Student: The target is a zinc finger CGNR domain-containing protein from Actinomycetes: MDTAEARAIDEALLIDLLNTTPVVDDQPIDLLAGVADGRDWLSARGGTGSVEELRVCRAVRDDLQRVVRGEASPSSLRTYLDGLSRVPVLTDDALDWNLQVAEDRRLAARIVLAWAEIRETIPGALRPCANDECRLFLLDRSRAGTARWCSMATCGNKMKARRHRARAAGD

The starting antibody Fv is: VH: QVQLQQSDAELVKPGASVKISCKASGYDIEDFSMHWAKQKPEQGLEWIGYIYLSLGLIKYNEKFKGKATLTADKSSSTAYMQLNSLTSEDSAVYFCKRGELGHWGQGTTLTVSS VL: DIQMTQSPASLSVSVGETVTITCRASENAELGIAWYQQKQGKSPQLLVYAVSLLADGVPSRFSGSGSGTQYSLKINSLQSEDFGSYYCQHKDWLTSTFGGGTRLEIK

The predicted pose of the binder on its target:
């Protein structure tokens, strides 16, 4: 697997996990609340699908959501990197670096590492949707870096219409 | 073992309604989303929507709002899709599917003919 | 909703050849890409999920790849049992969209 493709996968895992708590019809929903379906969700993304993995991934999701919202320190994420190392593996084709960590904690560790890399290389790219009634996040990879909404279809058009009405009424 | 058994093929007249069933076994139907898809003869697949009982979610492809109604009954472990105001364009094979990793029902053929 | 443009619509190839089927998403699809095989008269069968992960029991001659808006399914050293139809799918927690399909026929 190519290094750029592996990075894209881990970035996608990060945003997928962060967006497991949408608001639907004014009700908060947790897509990982069901144990059976939560384990299936993790397996579908290359996890072990164990009960322990689900517990760890819910925890890291909640902590990352607070960190990205500015409600908690990045140091709250330290525990997800406990016991982590990179181990060189020489193959016939290349020198690879394997992430050495407990199987049930691997997905969470990959996600925190992806977050840390984004924070370092494209600061500000990962942020909450600007709609304060929306609990979703966006990762803005565009050169302009000005995206405000999780999507134009979901929140972008809604917030443009709200601002237009507010200017007309409150001017 | 997870199995999804769909109801038998239907031959119906235009304007009628039909209710297709998908009986789930090997798991609790409340714990996973149940998706529905349409496939016309020699054509591609269209996603219709899903129902997810434990989260209280029902979502539809906009194209199928008003055409399809999704329900499920936990006590009988059966999901249902009702199709209303049938036309020849509704003639297709309809599939149910559990969750993300793809346990599919065998399909139910609907033929709408006068 | 993300639109999926799949190509080619059909392909006539011989056993042993390598085949690439592509899907273009109208916007960034993230991990939401899956690939299915469907034999005539049967339900679709999952081949690839999360862009590049093989479903259980799928031979290693199948591979998925891509990022952003461009995604591919590759079949190396085609076998006689690989003929049939192939579909890409984008899905997220809210919606799903299938590509138009590719019919793979024996030459």
């Amino acid at each position: 697997m190519d290094t750029a493709e592996a990075r894209a996968i881990d970035e996608a895992l990060l945003i997928d996990l962060l967006n497991t708590t949408p608001v639907v019809d004014d009700q908060p929903i947790d897509l990982l609340a069901g144990v059976a379906d939560g384990r299936d969700w993790l397996s579908a993304r290359g996890g072990t699908g164990s009960v322990e993995e689900l517990r760890v991934c819910r925890a890291v999701r909640d902590d990352l959501q607070r960190v990205v919202r500015g409600e908690a320190s990045p140091s709250s994420l330290r525990t997800y990197l406990d016991g982590l190392s990179r181990v060189p593996v020489l193959t016939d084709d290349a020198l690879d670096w394997n992430l050495q960590v407990a199987e049930d904690r691997r997905l969470a560790a990959r996600i925190v590492l992806a977050w840390a890399e984004i924070r370092e290389t494209i600061p500000g790219a990962l942020r909450p949707c600007a709609n304060d009634e929306c609990r979703l996040f966006l990762l803005d990879r565009s050169r302009a870096g000005t995206a405000r909404w999780c999507s134009m279809a979901t929140c972008g058009n809604k917030m443009k219409a709200r601002r237009h009405r507010a200017r007309a009424a409150g001017d | 073992q997870v199995q999804l058994q769909q109801s038998d093929a239907e031959l119906v007249k235009p304007g009628a309604s039909v209710k297709i069933s998908c009986k789930a076994s090997g798991y609790d139907i409340e714990d996973f989303s149940m998706h529905w898809a349409k496939q016309k003869p020699e054509q591609g697949l269209e996603w219709i929507g899903y129902i997810y009982l434990s989260l209280g979610l029902i979502k539809y492809n906009e194209k199928f709002k008003g055409k399809a109604t999704l329900t499920a009954d936990k006590s009988s472990s059966t999901a249902y899709m009702q199709l209303n105001s049938l036309t020849s364009e509704d003639s297709a094979v309809y599939f149910c599917k559990r969750g993300e990793l793809g346990h599919w029902g065998q399909g139910t053929t609907l033929t709408v003919s006068s | 909703d993300i639109q999926m443009t799949q190509s080619p619509a059909s392909l006539s190839v011989s056993v042993g050849e390598t085949v690439t089927i592509t899907c273009r998403a109208s916007e960034n699809a993230e991990l939401g890409i899956a690939w299915y095989q469907q034999k005539q008269g049967k339900s679709p069968q999952l081949l690839v999920y999360a862009v590049s992960l093989l479903a259980d029991g799928v031979p290693s001659r199948f591979s998925g790849s891509g990022s952003g808006t461009q995604y591919s399914l590759k079949i190396n050293s085609l076998q006689s049992e690989d003929f049939g139809s192939y579909y890409c799918q984008h899905k997220d927690w809210l919606t799903s969209t299938f590509g138009g399909g590719t019919r793979l026929e024996i030459k």

Tutor: Every structure and binding outcome here is predicted by computation, and none is measured.

Student: The first trial pairs H:E100W with L:L31Y, numbering sequentially along the heavy (H:) and light (L:) chains and leaving target residues unprefixed. What happens?

Tutor: The variant is predicted to bind far more weakly. In the parent sequence, H:Glu100 in CDR-H3 forms a salt bridge with Arg45 and rests against Ala44, while L:Leu31 in CDR-L1 meets a hydrophobic helical patch of Ile9, Ala12 and Leu13. With both aromatics present, the model cannot place the antibody reliably. Either mutation could be responsible.

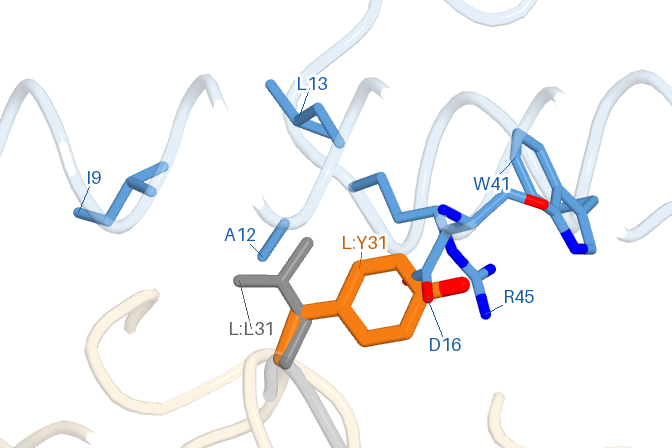
L:L31Y, overlaid on the parent pose near Ile9, Ala12 and Leu13, with the old side chain gray, the new one orange and target residues blue. Only one of the repeated predictions is pictured each time, with dashes for its possible hydrogen bonds; the text follows the consensus of the predictions, so the two can differ.

Student: What about L:L53W, in CDR-L2?

Tutor: It underperforms badly in silico. L:Leu53 only grazes Arg45 and Gly46, yet tryptophan leaves no dependable binding arrangement. Perhaps the large ring does not fit, though such light contacts say little about why.

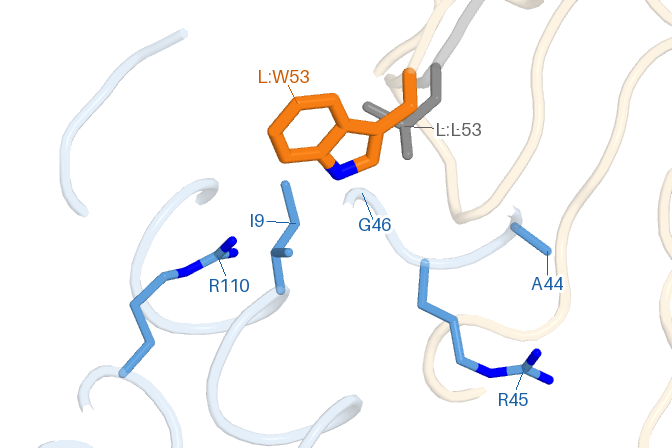
L:L53W, with target residues including Arg45 and Gly46.

Student: And L:L31S?

Tutor: By the model, it is much less likely to bind, and its placement becomes uncertain. Small, polar serine presumably cannot cover Ile9, Ala12 and Leu13 as leucine does.

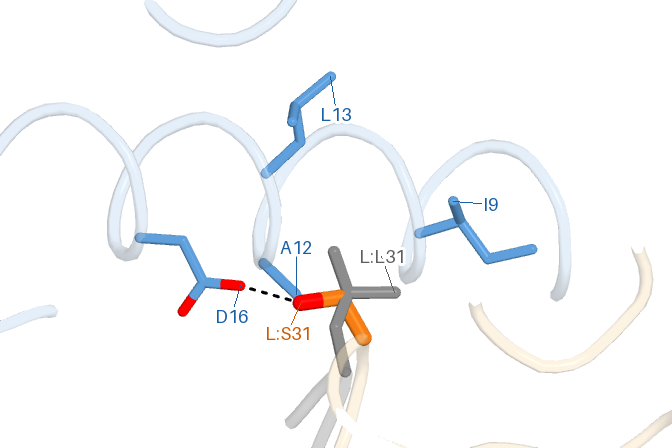
L:L31S beside Ile9, Ala12, Leu13 and Asp16.

Student: How does L:S52L fare?

Tutor: It performs about the same in silico. L:Ser52 in CDR-L2 just brushes Ile9, whereas leucine lies against Met1, Glu5 and Ile9. Extra contact brings no evident gain here, so the parent sequence stays.

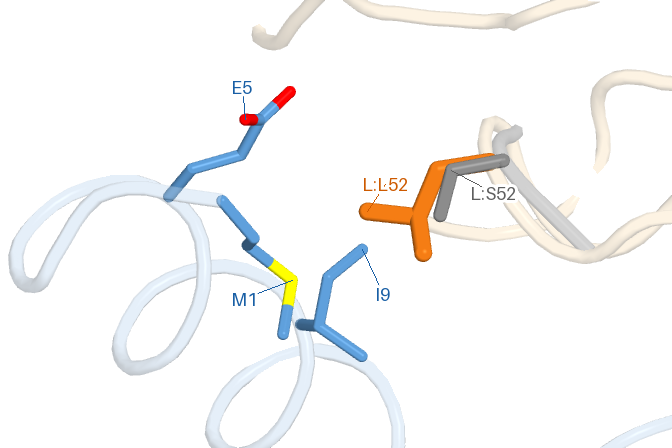
L:S52L beside Met1, Glu5 and Ile9.

Student: What does H:F32L do in CDR-H1?

Tutor: It is predicted to bind far more tightly and becomes the parent sequence. Phenylalanine lies against Ala36, Asp37 and Asp40; leucine keeps Ala36 and Asp40. Asp37 trades its hydrogen bond with H:Tyr52 for bonds with H:Ser54 and the backbone of H:Ser33. The smaller side chain may let these loops settle around the aspartate, apparently outweighing both a lost contact between H:Leu55 and Ile29 and the approach of H:Glu100 to the like-charged Asp40.

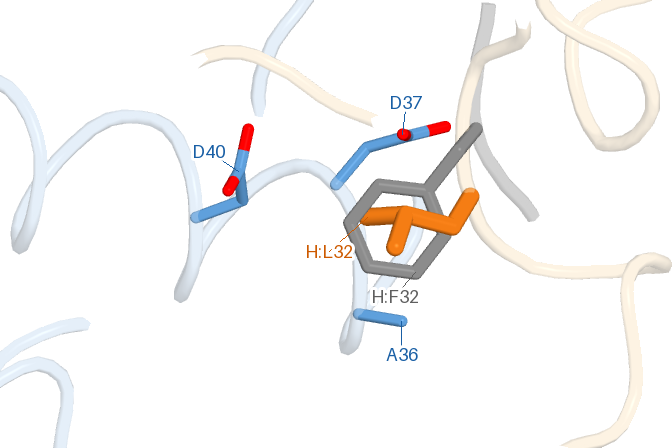
H:F32L beside Ala36, Asp37 and Asp40.

Student: On that parent, what about L:L53K?

Tutor: Predicted binding is much weaker. Lysine sits against Gly46 and L:Ala50 gains contact with Arg45, but L:Glu30 loses its salt bridge to Arg141. That loss may matter, as may a positive charge near Arg45. Since tryptophan also fares poorly, charge is unlikely to be this position's only constraint.

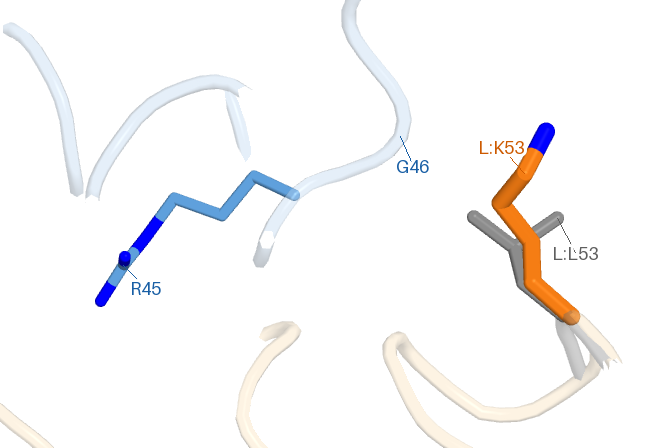
L:L53K beside Arg45 and Gly46.

Student: Suppose H:E100W is combined with L:A29I?

Tutor: The pair underperforms severely in silico, with no trustworthy placement. Tryptophan removes the charge that pairs with Arg45, while L:Ala29 in CDR-L1 has no persistent target contact to lose. That casts suspicion on the heavy-chain mutation without isolating it.

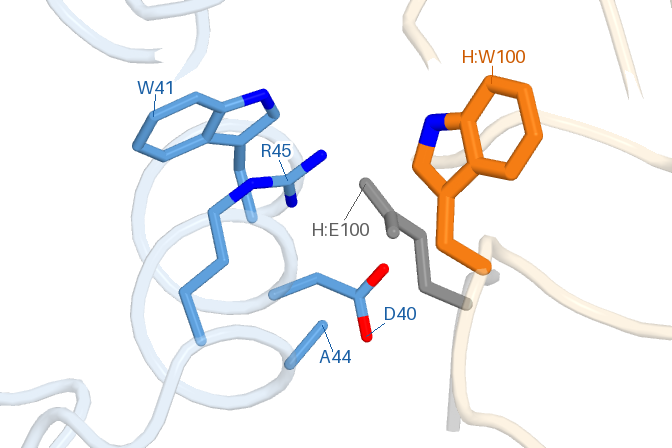
H:E100W near Asp40, Trp41, Ala44 and Arg45.

Student: And H:Y52T with L:L31F?

Tutor: This variant is less likely to bind, by the model. H:Tyr52 in CDR-H2 rests against Asp37, which threonine scarcely reaches. Phenylalanine at L:31 keeps Ala12 but loses Ile9 and Leu13, so being hydrophobic may not suffice without leucine's branched shape. Both sites lose contact, and their effects cannot be separated.

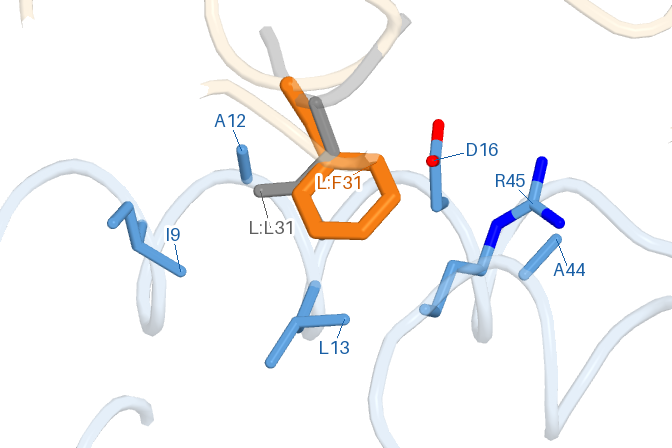
L:L31F, with target residues including Ile9, Ala12 and Leu13.

Student: What does H:E100W do alone?

Tutor: It is predicted to bind far more weakly, again without a settled position. The glutamate touches Asp40 and Ala44, hydrogen-bonds to Asp40 through its backbone and pairs with Arg45. Replacing it is enough to cause a large drop, so the earlier pairs containing this mutation reveal little about L:L31Y or L:A29I.

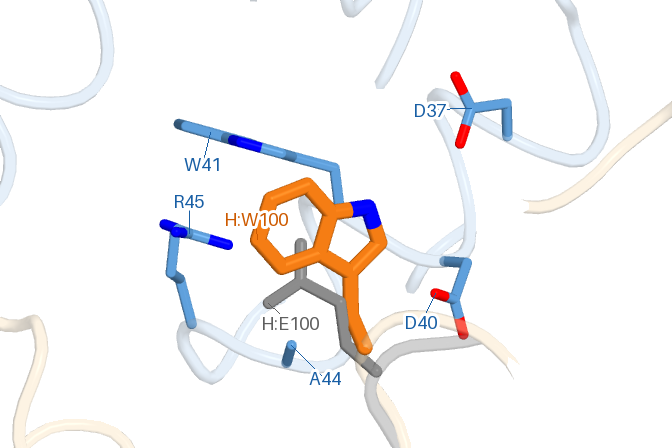
H:E100W near Asp37, Asp40, Trp41, Ala44 and Arg45.

Student: How about L:G32A, in CDR-L1?

Tutor: It underperforms by a wide margin in silico. Neither residue contacts the target consistently, but neighboring L:Leu31 loses Ala12, while L:Ala50 gains Arg45 and L:Leu53 leans more on Gly46. Glycine may allow a loop shape or close fit that an added methyl group disturbs.

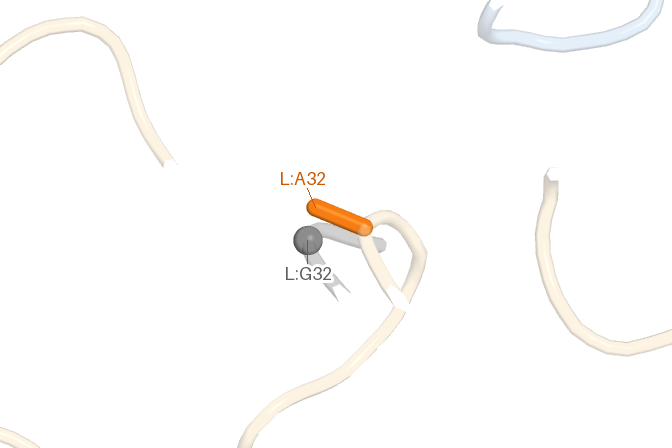
L:G32A, with no target residue near enough to be drawn.

Student: What comes of H:L32W?

Tutor: The model makes it much less likely to bind. Tryptophan touches Ala36, Asp37 and Asp40, as phenylalanine does, and the bonds from H:Ser33 and H:Ser54 to Asp37 disappear. H:Glu100 is no longer close to Asp40's charge, but that does not compensate. Both aromatics seem to obstruct the hydrogen bonding that leucine permits.

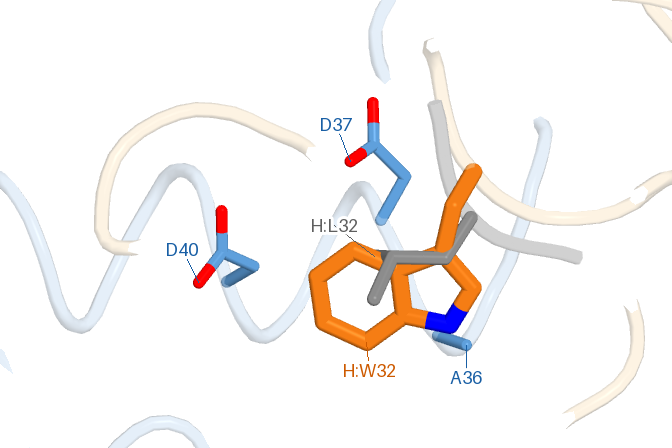
H:L32W beside Ala36, Asp37 and Asp40.

Student: And H:E100L?

Tutor: Predicted binding is again far weaker, with no reliable arrangement. Leucine is much smaller than tryptophan, so bulk alone is an unlikely explanation. Neither can form the salt bridge to Arg45, which suggests that the negative charge is valuable even with Asp40 nearby.

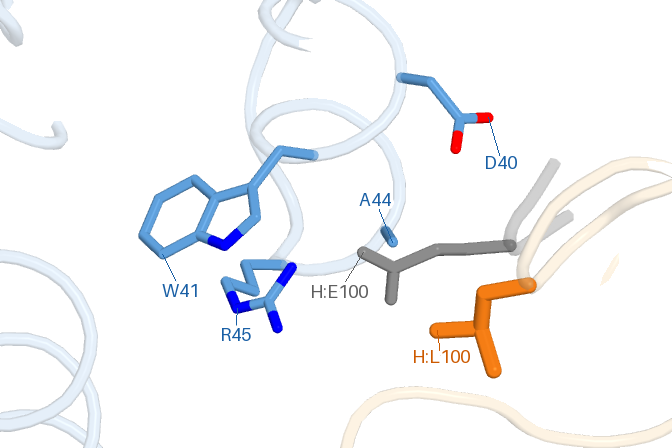
H:E100L, overlaid on the parent pose near Asp40, Trp41, Ala44 and Arg45.

Student: What happens with H:L55N, in CDR-H2?

Tutor: It outperforms the parent sequence in silico and is carried forward. Leucine rests on the target's Leu31; asparagine only skims Ile29 and Asp30, while H:Leu32 gains contact with Asp37. A polar residue may suit this loop edge better, but the contacts do not clearly explain the gain.

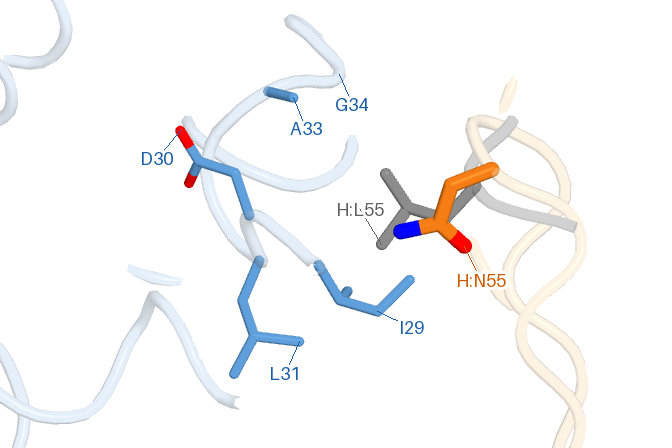
H:L55N, with target residues including Ile29, Asp30 and Leu31.

Student: What about H:E100H together with L:L53P?

Tutor: They are much less likely to bind, by the model, which finds no convincing placement. Histidine cannot supply the negative charge for Arg45, and proline may distort CDR-L2 where leucine grazes Arg45 and Gly46. Both positions are sensitive individually, so neither mutation takes sole blame.

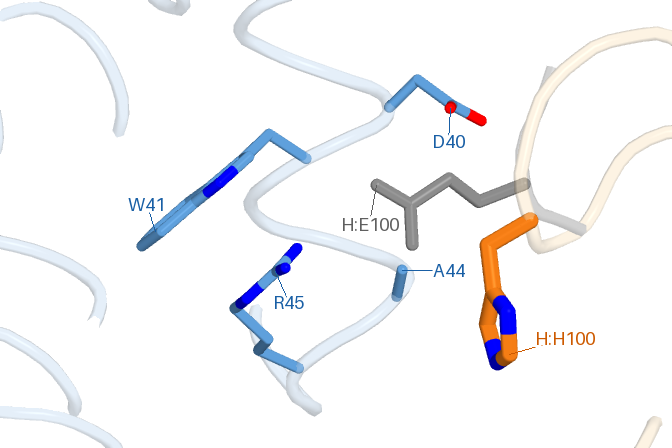
H:E100H, overlaid on the parent pose near Asp40, Trp41, Ala44 and Arg45.

Student: How does the framework mutation L:Y49F do?

Tutor: Predicted binding is essentially unchanged, and it is not kept. Both rings lie against Ala44, suggesting that the tyrosine hydroxyl adds little. H:Leu32 loses Asp37 and L:Glu30 loses Ala12, without evident cost.

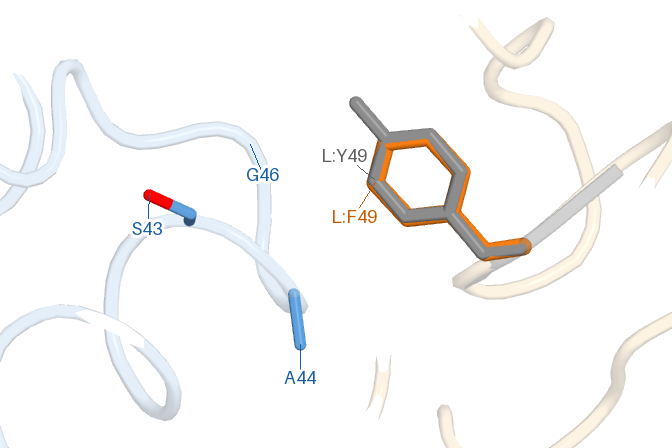
L:Y49F beside Ser43, Ala44 and Gly46.

Student: And H:L101K with L:Y49L?

Tutor: The pair is predicted to bind more tightly and becomes the parent sequence. Lysine in CDR-H3 keeps leucine's contacts with Ser43 and Ala44 and adds a hydrogen bond to Ser43, a plausible use of its long stem and polar tip. L:Leu49 still meets Ala44, without a ring. L:Glu30 gains Ile15, while H:Leu32 loses Asp37. The new bond may help, but neither mutation is tested alone.

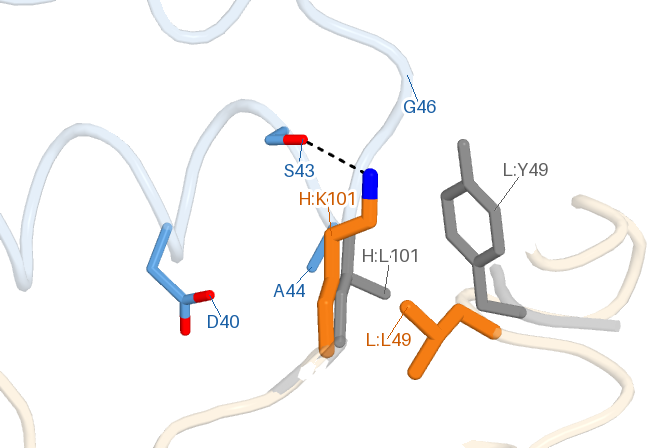
H:L101K and L:Y49L near Asp40, Ser43, Ala44 and Gly46.

Student: What about H:L32Y with H:E100W?

Tutor: It underperforms heavily in silico, and the antibody's position is unresolved. An aromatic replaces the leucine against Ala36 and Asp40, and the charged partner of Arg45 is removed. H:E100W alone is damaging, so tyrosine's share is unknown.

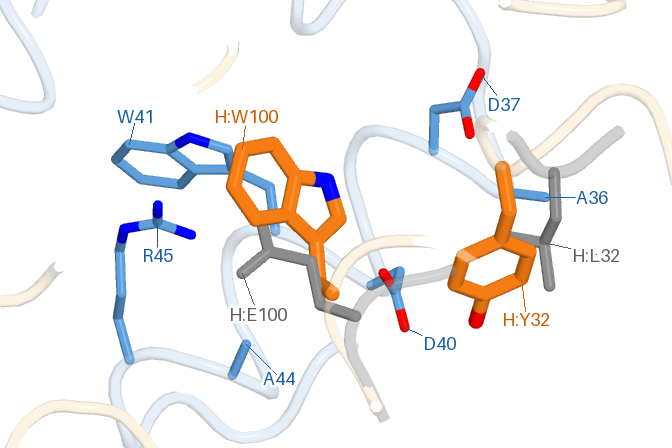
H:L32Y and H:E100W, overlaid on the parent pose near Ala36, Asp37, Asp40, Ala44 and Arg45.

Student: Which design is best overall?

Tutor: The one carrying H:F32L, H:L55N, H:L101K and L:Y49L. It has a confidently modelled interface and is predicted to bind far more tightly than the starting antibody.

Its sequence is: VH: QVQLQQSDAELVKPGASVKISCKASGYDIEDLSMHWAKQKPEQGLEWIGYIYLSNGLIKYNEKFKGKATLTADKSSSTAYMQLNSLTSEDSAVYFCKRGEKGHWGQGTTLTVSS VL: DIQMTQSPASLSVSVGETVTITCRASENAELGIAWYQQKQGKSPQLLVLAVSLLADGVPSRFSGSGSGTQYSLKINSLQSEDFGSYYCQHKDWLTSTFGGGTRLEIK

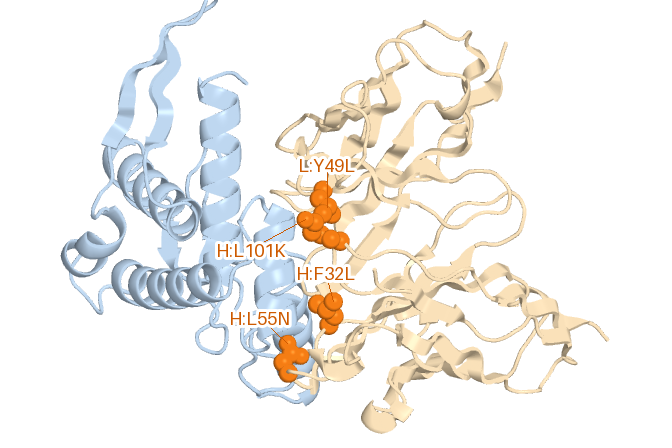
The final complex, with the target pale blue, the binder pale orange and side chains that differ from the start as orange spheres.

Student: So what does this target want from a binder?

Tutor: The predictions favor a close fit along the helix running from Ala36 to Arg45. That means glutamate at H:100 to pair with Arg45, and a compact leucine at H:32, with H:Ser33 and H:Ser54 hydrogen-bonding to Asp37. Lysine at H:101 and leucine at L:49 are favored together around Ser43 and Ala44, as is asparagine over leucine at H:55.

On the light chain, they favor leucine at L:31 against Ile9, Ala12 and Leu13, glycine beside it at L:32, and leucine at L:53 near Arg45. L:Glu30 pairs with Arg141, L:Trp93 covers Pro22, Val24, Leu31 and Leu136, and H:Leu57 meets Val24, although no trial varies those three binder residues.

The predictions argue against losing the charge at H:100, placing large rings at H:32, shrinking L:31 to serine, enlarging L:32, or putting tryptophan or lysine at L:53. Added contact alone, as at L:52, need not improve predicted binding.